# Tuning a nanobody against a MarR/EmrR family regulator

This site on emrR, a DNA-binding transcriptional regulator of the MarR/EmrR family, poses a mixed chemical problem. Aromatic rings and a proline offer greasy surface, but they sit among charged side chains and exposed backbone, which are costly to bury without a partner.

Target sequence: MNQMDIKLNKMQLIHLGNICKKGWGGYSKPSDDLEEMVKNGLLEKTAGPFGDVVYRPTDAGRSYINALPI

Starting nanobody: QVQLQESGGGLVQAGGSLRLSCAASGRTFGLMGIGWFRQAPGKEREFVTAIRSSGGSTNYADSVKGRFTISRDNAKNTAYLQMNSLKPEDTAVYYCAGRILLNRGDYQIQYYWGQGTQVTVSS

Backbone model:
Amino acid sequence: MNQMDIKLNKMQLIHLGNICKKGWGGYSKPSDDLEEMVKNGLLEKTAGPFGDVVYRPTDAGRSYINALPI
Amino acid sequence: QVQLQESGGGLVQAGGSLRLSCAASGRTFGLMGIGWFRQAPGKEREFVTAIRSSGGSTNYADSVKGRFTISRDNAKNTAYLQMNSLKPEDTAVYYCAGRILLNRGDYQIQYYWGQGTQVTVSS
Repeated sequence: MNQMDIKLNKMQLIHLGNICKKGWGGYSKPSDDLEEMVKNGLLEKTAGPFGDVVYRPTDAGRSYINALPI
Repeated sequence: QVQLQESGGGLVQAGGSLRLSCAASGRTFGLMGIGWFRQAPGKEREFVTAIRSSGGSTNYADSVKGRFTISRDNAKNTAYLQMNSLKPEDTAVYYCAGRILLNRGDYQIQYYWGQGTQVTVSS
């Protein structure tokens, strides 16, 4: 799948950008926005040490952010 | 920035007790959930126990229930792990970890980890 065919909403772009910048993002609960990005292959998720949801970017997710206009 | 510092580790005979402390720098301790984790040589880090920032809700790994007690003193910015009836299998480096909610609007969290303190239980 070409990752540029995926259209993200504003909040998804903010989350993906922050996760890519930091290398991970921890959240107290999943959201539809984040889970959609997992389904689309832009993020992967694991359980955090306190049972939180931890998202990390995939290569596709990093490529998506890097391909966005400034 | 939060720093966590463990203390109280050492060598103890089986059946003995130790009390670990986790002191936090900064003003956010009262917002933090605190957990204890441990890692024995050649093994993965494992959950031991955690306590919510409010102090009301605790959770324990099955292997330590009834023997270990977590507590916190928010006035002293410190959490404690009381370890009783220690067994050789409790031998590990014990890590304190903090968990704080950064933004209620997007539920984003942050973790902080201490450097660890060694606990060795001899038979």

All structures and changes in binding here come from computation, and none from experiment. Numbering runs sequentially along each chain rather than by an antibody scheme.

Initially, the binder's CDR3 makes backbone hydrogen bonds to target G26 and S28, and its R99 forms a salt bridge with target D52. Binder F37, A50, A97, Y111 and W113 gather around the target's P49–F50 loop. Each step mutates the incumbent, the best design so far, and is judged against it.

## Step 1: L101F, D106T and I109Y

These three CDR3 mutations are together predicted to be severely damaging. Binder L101 and D106 only graze the target, whereas I109 hydrogen-bonds to target G26 and lies against G26, Y27, S28 and D52. Tyrosine may be too bulky there, but the variant has no reliable pose to inspect.

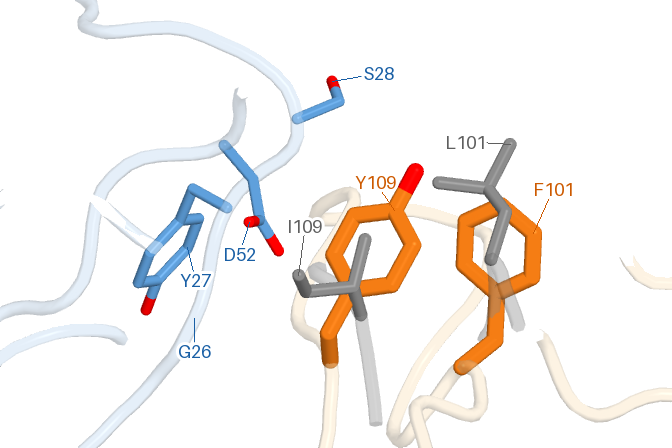
I109Y and L101F near target G26, Y27, S28 and D52, with old side chains gray, new ones orange and target residues blue. Each close-up shows one of several predicted models, with close polar atoms joined by dashes; the text follows the consensus of the predictions, so the two can differ.

## Step 2: R99L and Q108W

This CDR3 pair scores far below the incumbent. Leucine cannot keep R99's salt bridge to target D52, and tryptophan adds bulk where Q108 meets target Y27. Without a credible pose, either could be responsible.

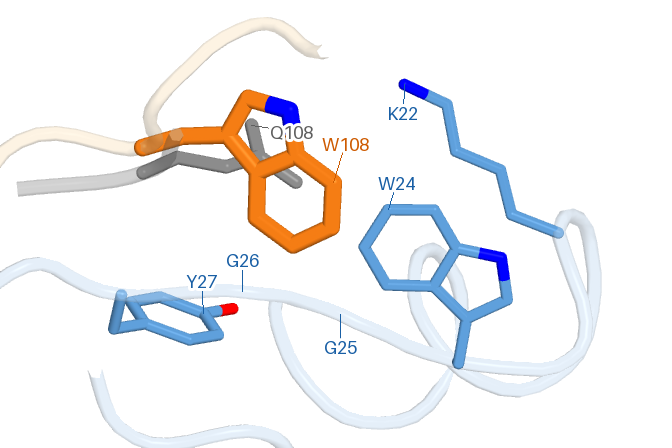
Q108W near target K22, W24 and Y27.

## Step 3: Q108W, I109V and Y111R

The variant is expected to be a much weaker binder. Its placement is uncertain, but I suspect Y111R most, since it removes a ring that contacts target W24, P49, F50 and D52.

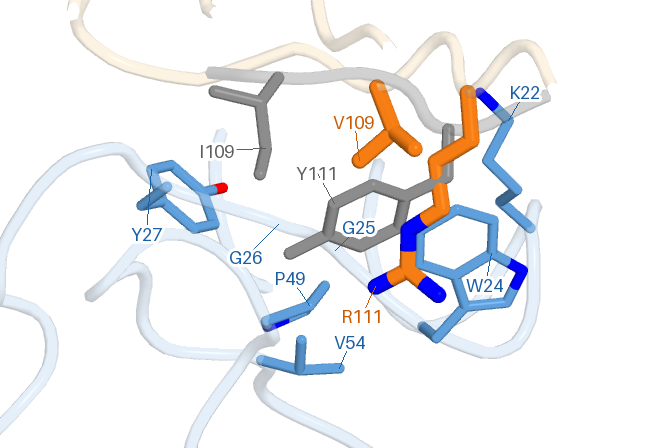
Y111R and I109V near target W24, G26, Y27 and P49.

## Step 4: Y107R, Q108P and I109V

This combination is predicted to be harmful. No dependable pose emerges. Arginine could repel target K29, which Y107 contacts, and proline could distort the stretch that pairs with the target's backbone.

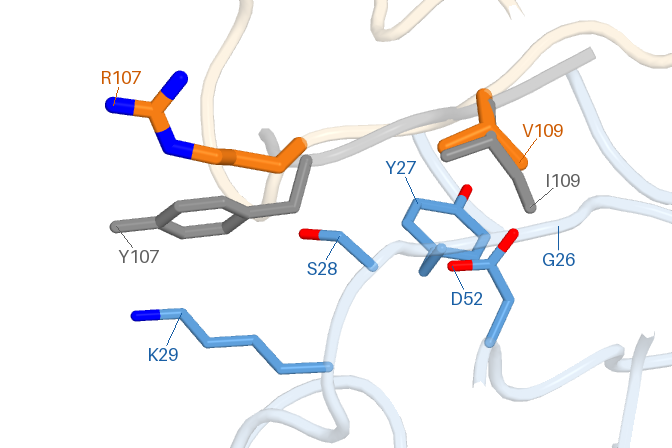
I109V and Y107R near target G26, S28 and K29.

## Step 5: G33I, Y107W and I109V

The trio is predicted to be advantageous and becomes the incumbent. In CDR1, isoleucine rests against target F50, which glycine hardly reached. W107 loses the hydrogen bond to target K29 but keeps its packing there and the backbone bond to S28. V109 preserves isoleucine's contacts, while binder R99 stops packing against target D52. Better burial of F50 is a plausible explanation, though no mutation is isolated.

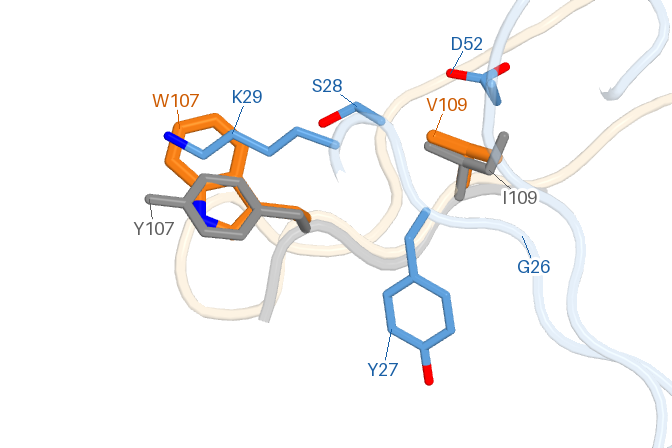
I109V and Y107W near target G26, S28, K29 and D52.

## Step 6: A50M

A50M, in CDR2, is predicted to be harmless but no improvement, and is not kept. Methionine packs against target F50, which alanine now only brushes, so extra contact with that ring does not automatically pay.

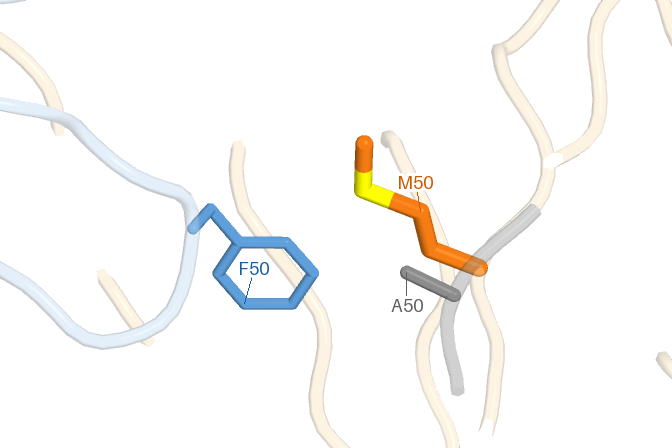
A50M beside target F50.

## Step 7: Y111Q

On its own, Y111Q is predicted to be highly damaging. Tyrosine spans target W24, P49 and F50 and hydrogen-bonds to D52, whereas the glutamine variant has no convincing pose. Glutamine can also hydrogen-bond, so the missing ring is the likelier problem.

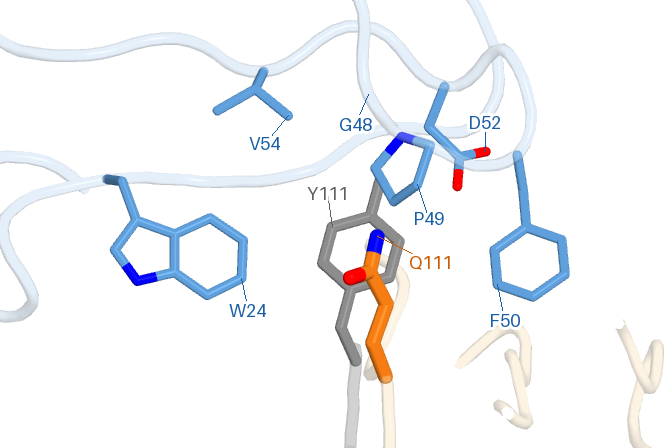
Y111Q among target W24, P49, F50 and D52.

## Step 8: W107G

With W107G the nanobody is expected to be a stronger binder, and glycine is carried forward. Packing against target K29 disappears, but the backbone bond to target S28 survives and a second hydrogen bond to S28 appears. Glycine's flexibility may let the main chain settle more favorably.

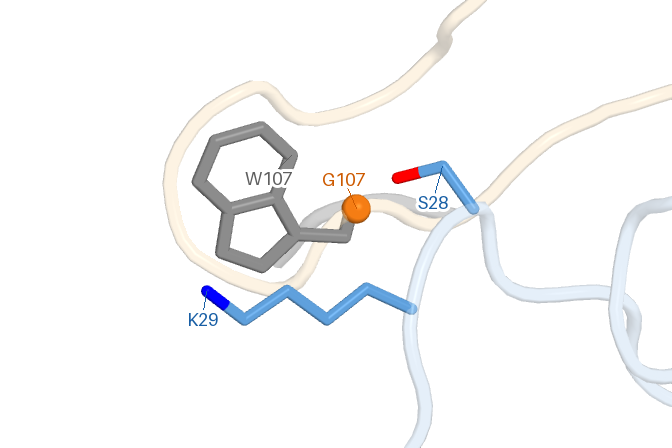
W107G beside target S28 and K29.

## Step 9: G107P and V109A

Together these score far below the incumbent. Proline, which lacks an amide hydrogen, loses both bonds to target S28 and touches Y27 instead. A109 keeps the bond to target G26 and gains a backbone bond to K22, but no longer reaches S28 or D52. Binder Q110 also leaves target W24. The lost bonds and thinner packing probably both matter.

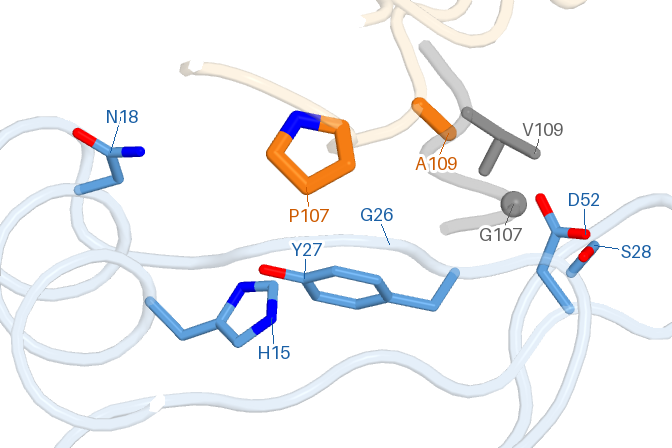
V109A and G107P near target G26, Y27, S28 and D52.

## Step 10: L102I, R104P and Q108K

These CDR3 mutations are predicted to be tolerated, without displacing the incumbent. Positions 102 and 104 make no stable target contact before or after. K108 still lies against target Y27, though its charge comes close to that of target K22.

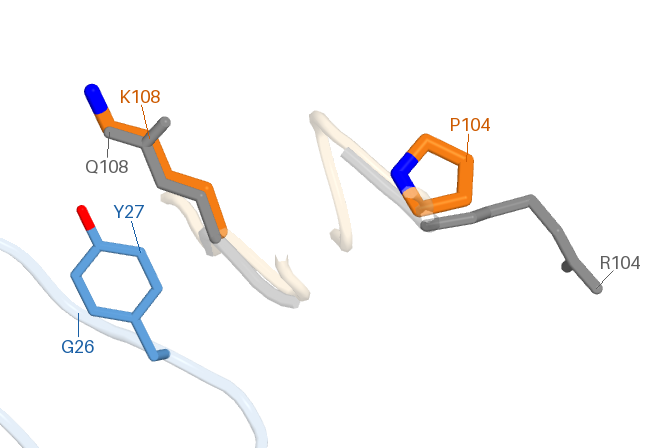
Q108K and R104P, with target G26 and Y27.

## Step 11: I34Y, V109K and Y111L

A much weaker binder is expected from this set. CDR1's I34 only skims target F50, but V109K puts a long, charged chain in a packed position, and Y111L removes the ring. The pose is too uncertain to apportion blame.

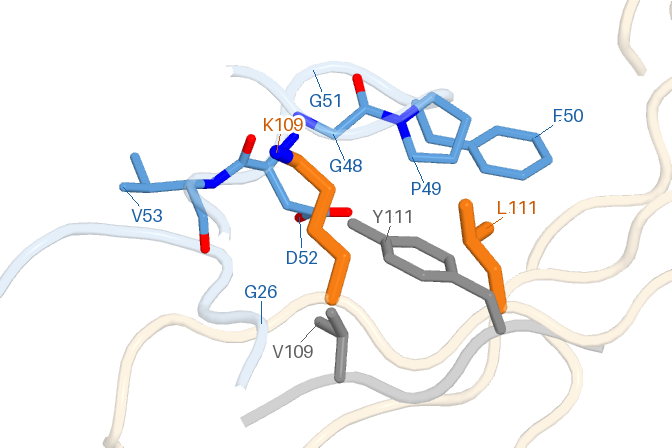
Y111L and V109K, laid onto the incumbent's pose, near target G26, P49, F50 and D52.

## Step 12: Q108K

Alone, Q108K scores about level with the incumbent and is set aside. Lysine and glutamine both pack against target Y27, presumably through their methylene groups.

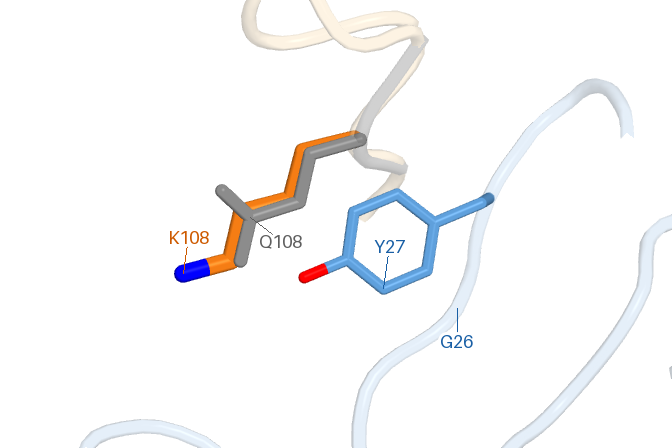
Q108K beside target G26 and Y27.

## Step 13: Q108K and Q110E

The pair is predicted to be helpful, giving a new incumbent. E110 keeps glutamine's contact with target W24 and adds a salt bridge to K22. K108 stays on target Y27, which binder V109 now touches again. Since Q108K alone was neutral, the gain points to Q110E, although the two charges may cooperate.

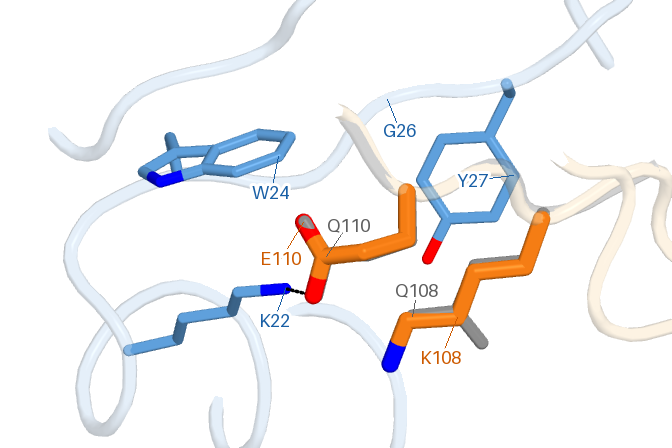
Q110E and Q108K near target K22, W24 and Y27.

## Step 14: R99V

R99V is predicted to be very harmful. Arginine lies against target F50 while pairing with D52, and the valine variant yields no trustworthy pose. Both reach and charge are lost, which could also explain the result with R99L in step 2.

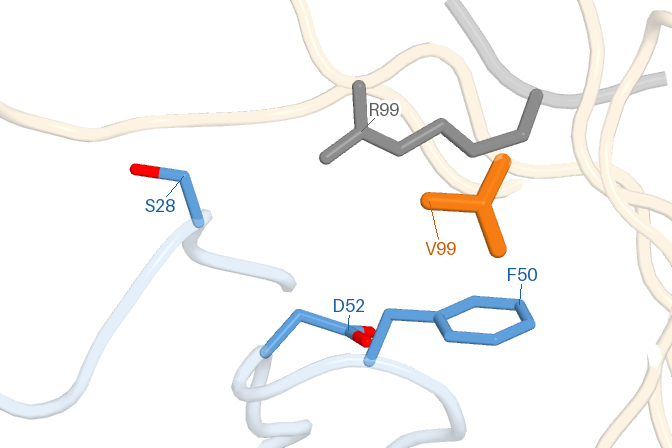
R99V near target S28, F50 and D52.

## Step 15: I34R, G35V and G98S

This variant scores far below the incumbent. The original residues, two in CDR1 and one in CDR3, only brush target F50. Afterwards the pose shifts: V35 meets target P49, while R34 and S98 make no lasting contact. Binder F47 picks up target G48 and P49, but binder F37 loses P49 and F50, and A97 loses F50. Binder E44 also approaches the like-charged target E44. The larger side chains may crowd F50 out of its pocket.

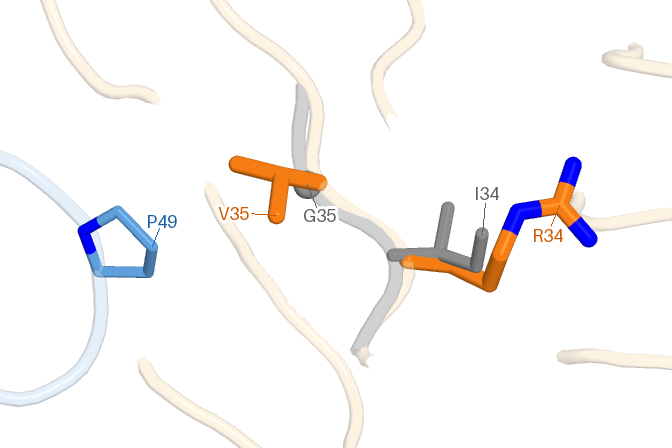
G35V and I34R near target P49, with the old binder laid onto the new pose.

## Step 16: I33T, L101I and K108R

These mutations are predicted to be harmless overall, and the incumbent stays. T33 still packs against target F50, R108 still meets Y27, and I101 loses a marginal contact with S28. Binder A50 and D106 gain contacts with target F50 and H15, respectively, perhaps offsetting those that V109 loses with Y27 and D52, and E110 with W24.

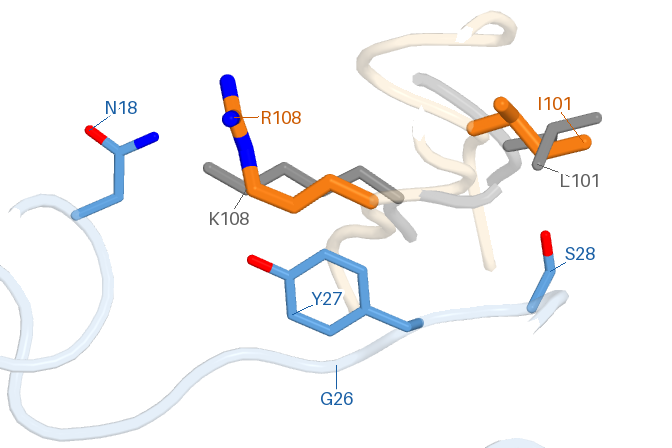
K108R and L101I near target G26, Y27 and S28.

## Step 17: Y111F

Y111F is predicted to be tolerated, with no gain, so tyrosine remains. Phenylalanine gives up the hydrogen bond to target D52 but keeps the packing and also touches V54. Set beside Y111Q, this argues that the ring matters more than the hydroxyl.

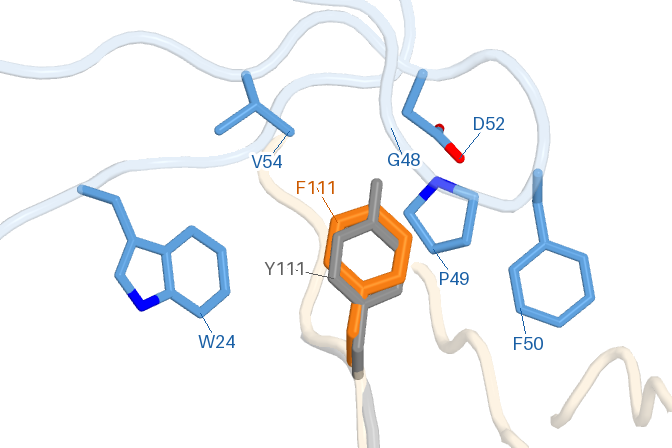
Y111F among target W24, P49, F50, D52 and V54.

## Step 18: G107D, V109Y and Y111N

This design is expected to be a far weaker binder. It replaces the glycine bonded to target S28, enlarges the valine against G26 and removes the ring over P49 and F50. With no reliable pose, the effects cannot be separated.

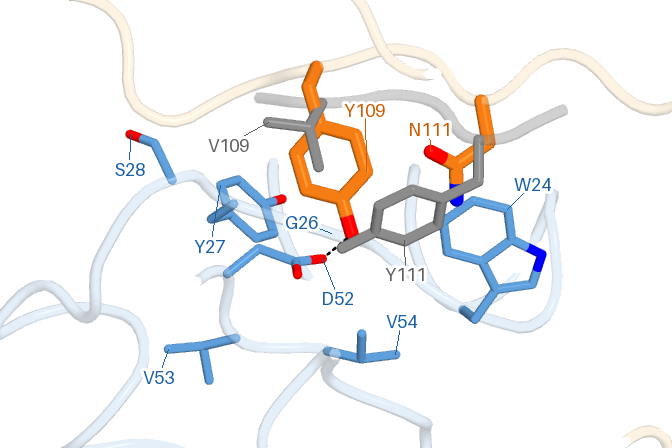
V109Y and Y111N near target W24, G26, Y27 and D52.

## The resulting design

The best design comes from step 13 and carries G33I, Y107G, Q108K, I109V and Q110E. It is predicted to be a much stronger binder than the starting nanobody, with moderate confidence in the modelled interface.

Final nanobody: QVQLQESGGGLVQAGGSLRLSCAASGRTFGLMIIGWFRQAPGKEREFVTAIRSSGGSTNYADSVKGRFTISRDNAKNTAYLQMNSLKPEDTAVYYCAGRILLNRGDGKVEYYWGQGTQVTVSS

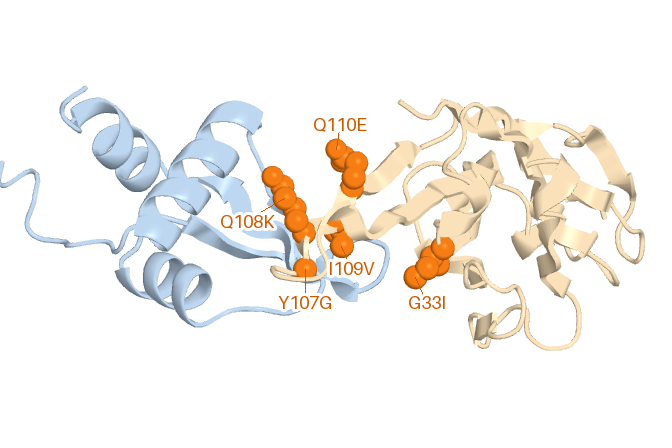
The whole final complex, with the target pale blue, the binder pale orange and side chains that differ from the start as orange spheres.

## What this target wants

The predictions favor a CDR3 that pairs with the target's backbone at G26 and S28, using glycine at binder position 107 and a compact branched residue such as valine at 109. Position 108 accepts glutamine, lysine or arginine against target Y27. Two salt bridges are favored, from binder R99 to target D52 and from binder E110 to target K22.

Around target P49 and F50, the models favor an aromatic ring at binder position 111, either tyrosine or phenylalanine, supported by I33, F37, A97 and W113. Threonine also appears acceptable at 33.

The clearest things to avoid are losing the ring at 111 and replacing R99 with a short hydrophobic residue. With less certainty, because they were tried only in combinations, the predictions also disfavor proline at 107 or 108, tryptophan at 108, alanine or large side chains at 109, and added bulk at 34, 35 and 98.